# Reshaping a nanobody against a bacterial cupin

The starting nanobody covered a patch of short strands and loops on a bacterial cupin type-2 domain-containing protein, reaching across to a helix near the target's C-terminus. Its framework supplied much of the contact, alongside the three CDR loops. Nothing here was measured: every structure and outcome came from a predictive model.

Target sequence: MQTIRVEETEGEVFPAGRRSCILGGPRGLPVEQFAVGHSTLFPQGAIPEHAHSNEEVYVVLAGRGEMRVGNDVRQVAATTAIYIPSNVPHSLINDSDEDLVVMWMYAPGGVVGHWEDERGGRPA

Starting nanobody: QLQLQESGPGLVKPSETLSLTCTVSGGSVLSSGYVWSWIRQPPGKGLEWIGHISSSGKTYYNPSLENRVTISVDTSKNQFSLKLSSVTAADTAVYYCARFPTKDGDPGFRDYRGQGTLVTVSS

Modelled complex:
Amino acid sequence: MQTIRVEETEGEVFPAGRRSCILGGPRGLPVEQFAVGHSTLFPQGAIPEHAHSNEEVYVVLAGRGEMRVGNDVRQVAATTAIYIPSNVPHSLINDSDEDLVVMWMYAPGGVVGHWEDERGGRPA
Amino acid sequence: QLQLQESGPGLVKPSETLSLTCTVSGGSVLSSGYVWSWIRQPPGKGLEWIGHISSSGKTYYNPSLENRVTISVDTSKNQFSLKLSSVTAADTAVYYCARFPTKDGDPGFRDYRGQGTLVTVSS
């Protein structure tokens, strides 16, 4: 049995005010068919809008925020699961004063490109 | 149109306080639905969030830095500022000010940032 603890994973604090880490897939647990990870969106922080061919699920573990999937905008809270179809733009904004904690899973596995775009920022 | 410009010293001695100011033009630091952020890029690394301040004046900081960071706003000058105390060589980075949306469900999540200013921590 292989295990990983979020608390012992360094993760990365992205410019939009969130900490994200991969728990399985390209790193961490040797998951082959999908990827799984964890994000803490700090108050007023976000997972910025992006899209990818991978279908994805977010599971809210704590807190609440505004989820956008395509043109659907909804408040989500623990313990909501959110389905994100392939190639549909999506974002999650923590519009509260508490941490918003989510797990996410996407298939097929691998690193999606939006993390690199976010690390480099977008010019005005 | 919105423009952000960083200003401040490019060289800071270890243990001292790094102090930067962001001047906002073409928009207002009081605009609701946004946060005003400081981010940095250490050499050879990606951008890292330092913290942000809302239009209501509430501040939120990267937990790894929060005991050393102060972000404030001067509404009369349409500016917001960063102070990072007790700096070390690890704080050498290009520092950017930025604006991020926090509401509206904007499908084209847009962020704006300045051109950046290099701050070197060196004796």

Numbering runs sequentially along each chain rather than by an antibody scheme. In the binder's framework, W49 and L47 made backbone hydrogen bonds with target V13 and R119, respectively, and joined I39 around target P15. Binder V35, H52 and Y60 gathered at target P43 and Q44. Each variant was made from the best design so far, called the baseline, and compared with it.

## G105T, P107W and Y112I

The CDR3 swaps G105T, P107W and Y112I were predicted to be deleterious and were dropped. Binder positions 105 and 112 lost their faint contacts, while the bulky tryptophan only brushed target E49 and R68. Such marginal changes did not clearly explain the loss.

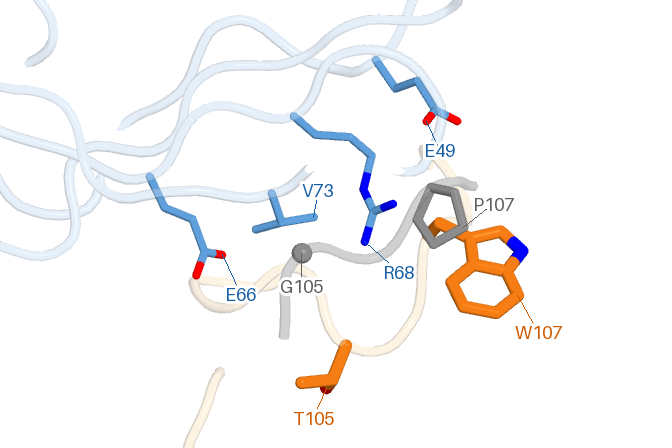
P107W and G105T near target E49, E66, R68 and V73, with old side chains gray, new ones orange and target residues blue. Throughout, dashed lines are the polar contacts of just the one model drawn; the text counts only contacts that most of the models share.

## F100R, T102L and D104F

With F100R, T102L and D104F, computed binding went up, and this variant became the baseline. Binder D104 had only grazed target E66 and R68, whereas phenylalanine lay across both, plus V73, S91, L92 and I93. An aromatic ring can cover the nonpolar parts of such a strand surface, and removing a negative charge beside target E66 may also have helped.

Binder R100 gave up target P15, kept A16 and hydrogen-bonded to the backbone of Q44, against which binder L102 also settled. Any of the three swaps could have contributed.

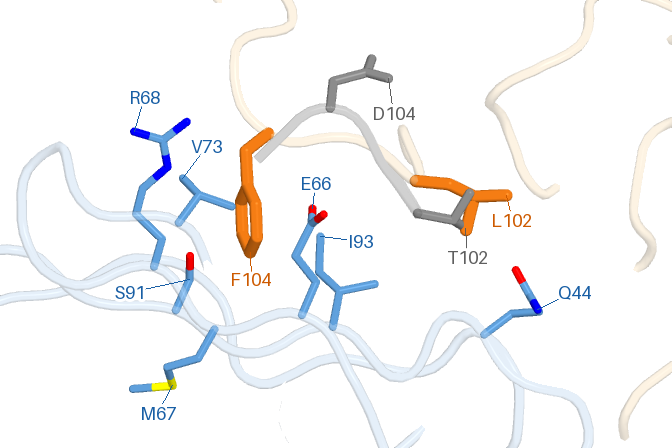
D104F and T102L beside target Q44, E66, R68, V73 and I93.

## R100Y, L102T, K103R and F104I

Combining R100Y, L102T, K103R and F104I produced a large predicted loss. Isoleucine still reached the strand surface, but tyrosine lacked arginine's bond to the target Q44 backbone. Binder W49 also lost its backbone pairing with target V13, suggesting a disturbance beyond CDR3.

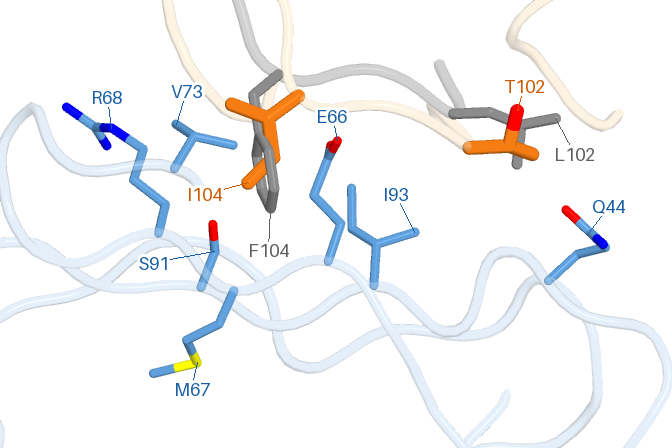
F104I and L102T with target Q44, E66, M67, R68 and I93.

## Y60A and R100A

The double swap Y60A and R100A was far inferior by the score. Binder A60 kept target P43 but lost Q44 and the hydrogen bond to D97, and binder A100 made no lasting contact. The nanobody shifted, and its W49 lost the bond to target V13. One or both long side chains probably helped set its orientation.

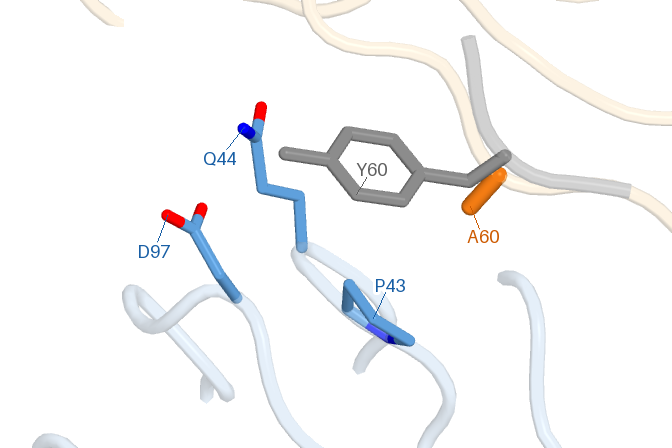
Y60A next to target P43, Q44 and D97.

## Y60L, R100I, L102T and D111A

Y60L, R100I, L102T and D111A sent computed binding sharply down. The nanobody could not be placed reliably, so its new contacts were unknown. Three of the replaced residues had touched target Q44, and changing them together may have undermined that region.

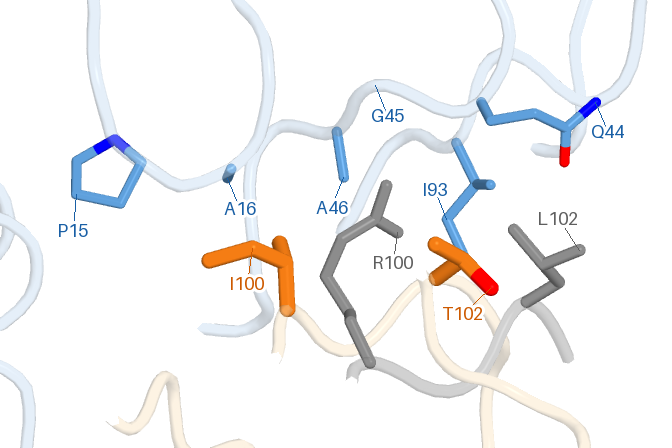
R100I and L102T near target P15, A16, Q44 and G45.

## R100P, F104K and D111G

A variant with R100P, F104K and D111G was expected to be a much weaker binder. Its position on the target was also uncertain. Proline cannot donate arginine's hydrogen bond, and lysine lacks phenylalanine's flat face, but these remained chemical guesses.

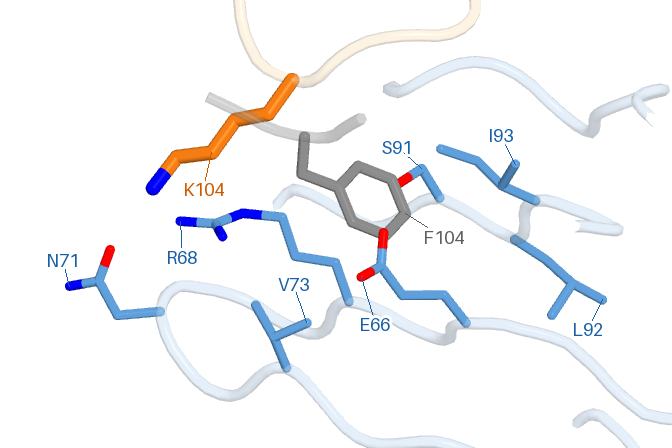
F104K among target E66, R68, V73, S91 and I93.

## S54N and T59A

In CDR2, S54N and T59A were predicted to be beneficial, and both entered the baseline. Serine had made no stable contact, while the longer asparagine reached target Q44 with a hydrogen bond. Binder position 59 stayed off the target, and binder K58 lost its salt bridge to target D97. The new bond was a plausible source of the gain, though the swaps were not tested apart.

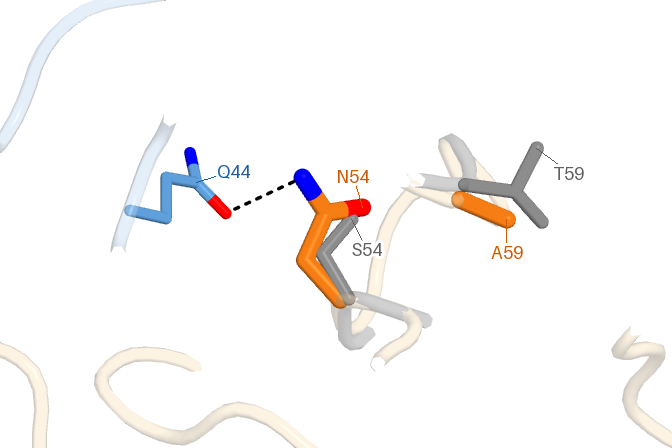
S54N and T59A shown with target Q44.

## V35Q, H52Y, Y60M and G105E

Together, V35Q, H52Y, Y60M and G105E gave a large predicted loss. No trustworthy arrangement of the complex emerged. The first three swaps all altered residues bordering target Q44, perhaps spoiling a close fit.

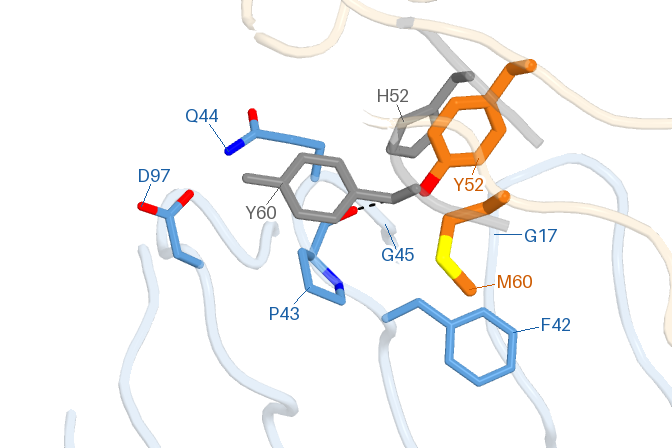
H52Y and Y60M around target F42, P43, Q44 and D97.

## H52Y, Y60N, L102Y and F104P

After H52Y, Y60N, L102Y and F104P, computed binding fell steeply. Binder Y52 hydrogen-bonded to the target backbone at P43 and G45, but binder N60 retained only target P43, and the proline only target E66. Framework I39 and L47 also came away from target P15. These losses apparently outweighed the new contacts, including those of binder F109 with target A46 and P48.

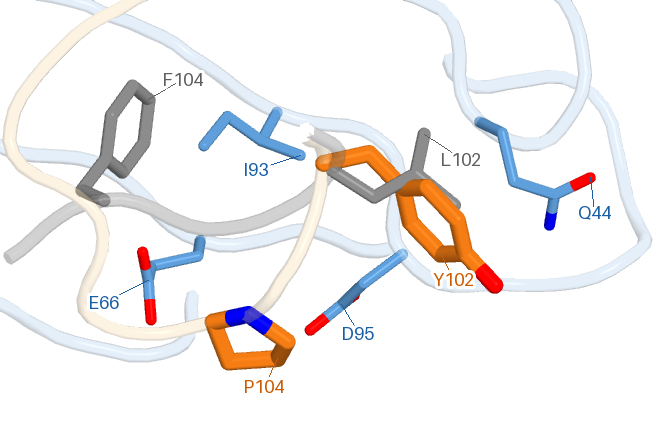
F104P and L102Y near target Q44, E66, I93 and D95, with the old binder laid onto the new pose.

## R100F, K103R, F104P and R110F

The set R100F, K103R, F104P and R110F was predicted to be neutral, and the baseline stood. Binder F100 lay against target P15 and A16 without the Q44 bond, and proline covered only target R68 and I93. However, binder F110 reached target G121, while binder F109 picked up target P48, E118 and G121. These additions may have offset what was given up.

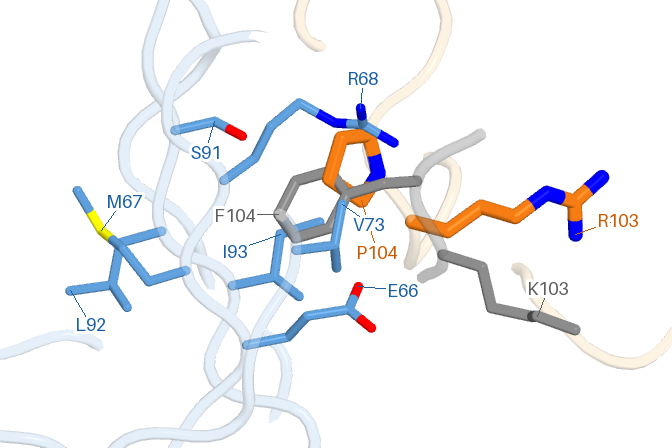
F104P and K103R beside target E66, R68, V73 and I93.

## L102T, F104K, D106E and D111K

L102T, F104K, D106E and D111K made a variant that was inferior by the score. Binder K104 merely skimmed target E66, so an opposite charge seemed a poor substitute for the ring's broad coverage. At target Q44, binder T102 made only slight contact and binder N54 lost its hydrogen bond.

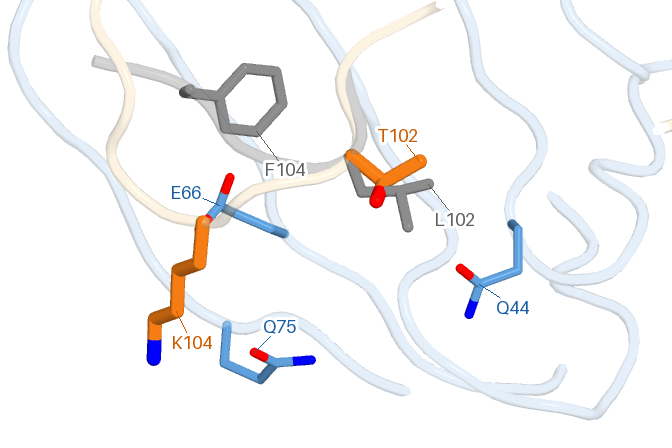
F104K and L102T near target Q44, E66 and Q75, with the old binder superimposed on the new pose.

## V35H, R99V and F104D

V35H, R99V and F104D were predicted to be strongly deleterious. The model found no dependable placement. Returning aspartate to the neighborhood of target E66 was one possible cause, and crowding target Q44 with histidine another. Binder R99 had made no regular contact, though it might have supported the loop.

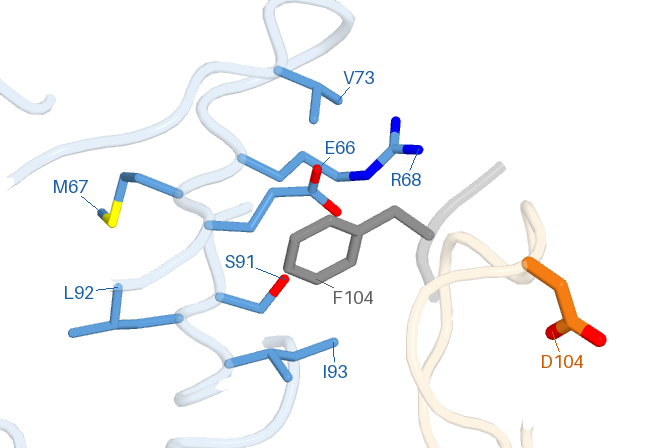
F104D with target E66, R68, V73 and I93, the variant laid onto the earlier design's pose.

## R100F, L102I, F104P and F109Y

With R100F, L102I, F104P and F109Y, computed binding went down. Binder F100 lacked the bond to target Q44, and binder I102 met target D95 instead of Q44. Proline covered less of the strand surface, and the tyrosine found no partner. New framework contacts with target G120 apparently did not compensate.

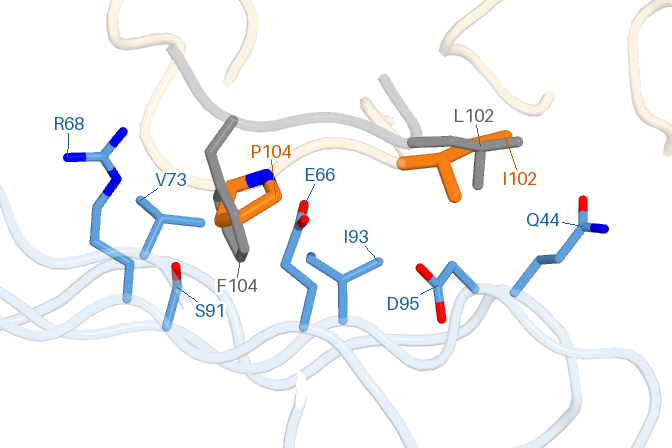
F104P and L102I alongside target Q44, E66, R68, I93 and D95.

## N54T and K103M

The pair N54T and K103M was expected to yield a weaker binder. Methionine grazed target I93 just as lysine had. The shorter threonine lost the hydrogen bond to target Q44, and binder L102 slipped off that residue too, which pointed to position 54 as the likelier cause.

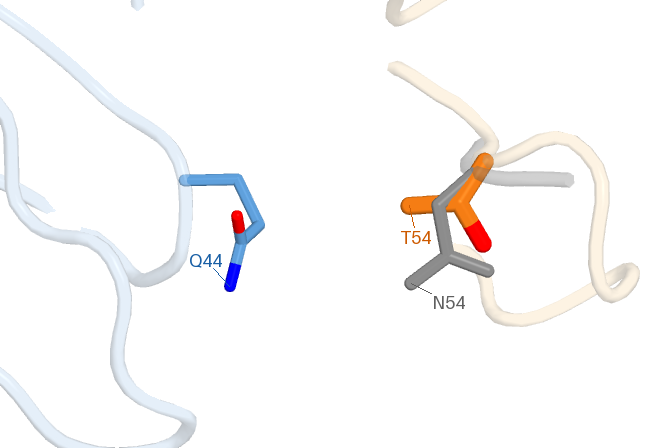
N54T next to target Q44.

## H52Q, K103M and F104R

Introducing H52Q, K103M and F104R led to a large predicted loss. Binder Q52 bonded to the target backbone at P43 and Q44 but no longer rested against Q44 as histidine had, and binder N54 lost its bond there. Arginine hardly reached target E66, leaving the strand surface uncovered. Both regions probably suffered.

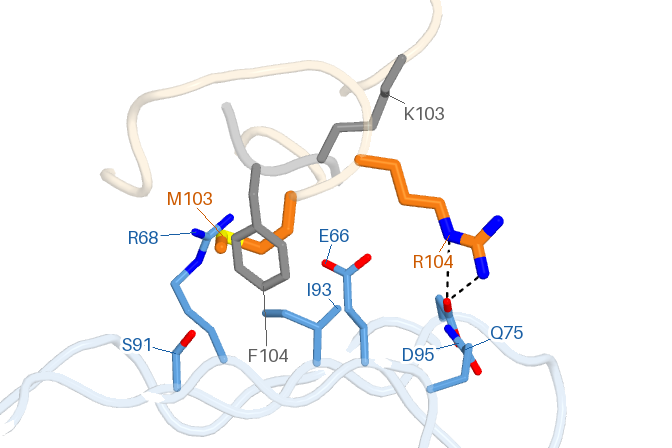
F104R and K103M near target E66, R68, S91 and I93, with the old binder overlaid on the new pose.

## K103R, D106E, G108D and D111G

The variant carrying K103R, D106E, G108D and D111G was superior by the score and became the baseline. Direct contacts explained little: binder R103 and D108 only brushed target I93 and P48, respectively, and the other two made no persistent contact. In this design, however, the unchanged binder R110 lay against target G121 and R122 and bonded to the R122 backbone. Glycine at the neighboring position may have let the loop adjust, although no variant isolated that effect.

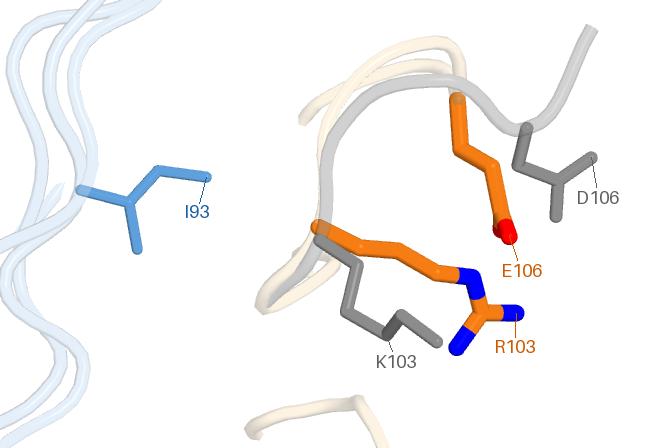
K103R and D106E shown with target I93.

## R100Y, F104P, D108G and R110F

R100Y, F104P, D108G and R110F were predicted to be deleterious and were not kept. Both new aromatic residues found contacts, but the arginines' hydrogen bonds to the target backbone at Q44 and R122 were gone. Proline again covered less than phenylalanine. Unlike in the earlier R110F variant, the swap here displaced an engaged arginine, which may explain the different outcome.

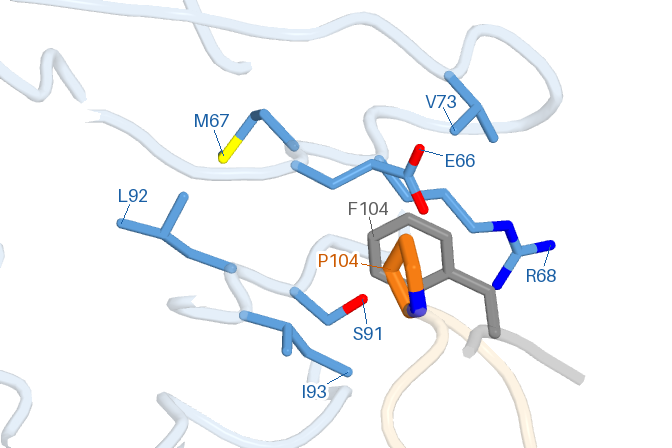
F104P among target E66, M67, R68, V73 and I93.

## The resulting design and what this target favors

The best design combined S54N, T59A, F100R, T102L, K103R, D104F, D106E, G108D and D111G. It was far superior to the start by the score, and its interface was predicted with confidence.

Final nanobody: QLQLQESGPGLVKPSETLSLTCTVSGGSVLSSGYVWSWIRQPPGKGLEWIGHINSSGKAYYNPSLENRVTISVDTSKNQFSLKLSSVTAADTAVYYCARRPLRFGEPDFRGYRGQGTLVTVSS

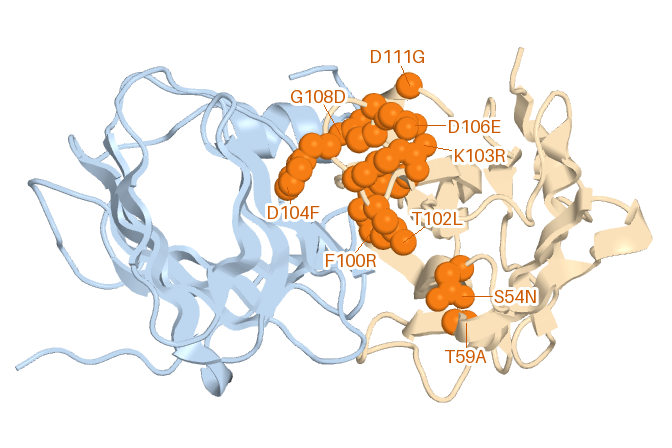
The whole final complex, with the target pale blue, the binder pale orange and side chains that differ from the start as orange spheres.

The predictions favored a binder that surrounded target Q44 and its neighbors: compact V35, the rings of H52 and Y60, nonpolar L102, and hydrogen-bonding N54 and R100. Every variant that altered binder position 35, 52 or 60 suffered a large predicted loss, though always alongside other swaps. Framework I39, L47 and W49 provided nonpolar contact around target P15 and were never varied.

On the target strands bearing E66, R68, V73 and I93, the predictions favored a broad, uncharged face at binder position 104, with phenylalanine the best tried. Every variant that put a charge there fared worse, and proline broke even only once, when contacts were gained elsewhere. Near the target's C-terminus, the best model used binder R110 to reach the backbone. The changes to avoid, by these predictions, were charging position 104, disturbing the CDR2 rings, and giving up hydrogen bonds to the target backbone without compensating contacts.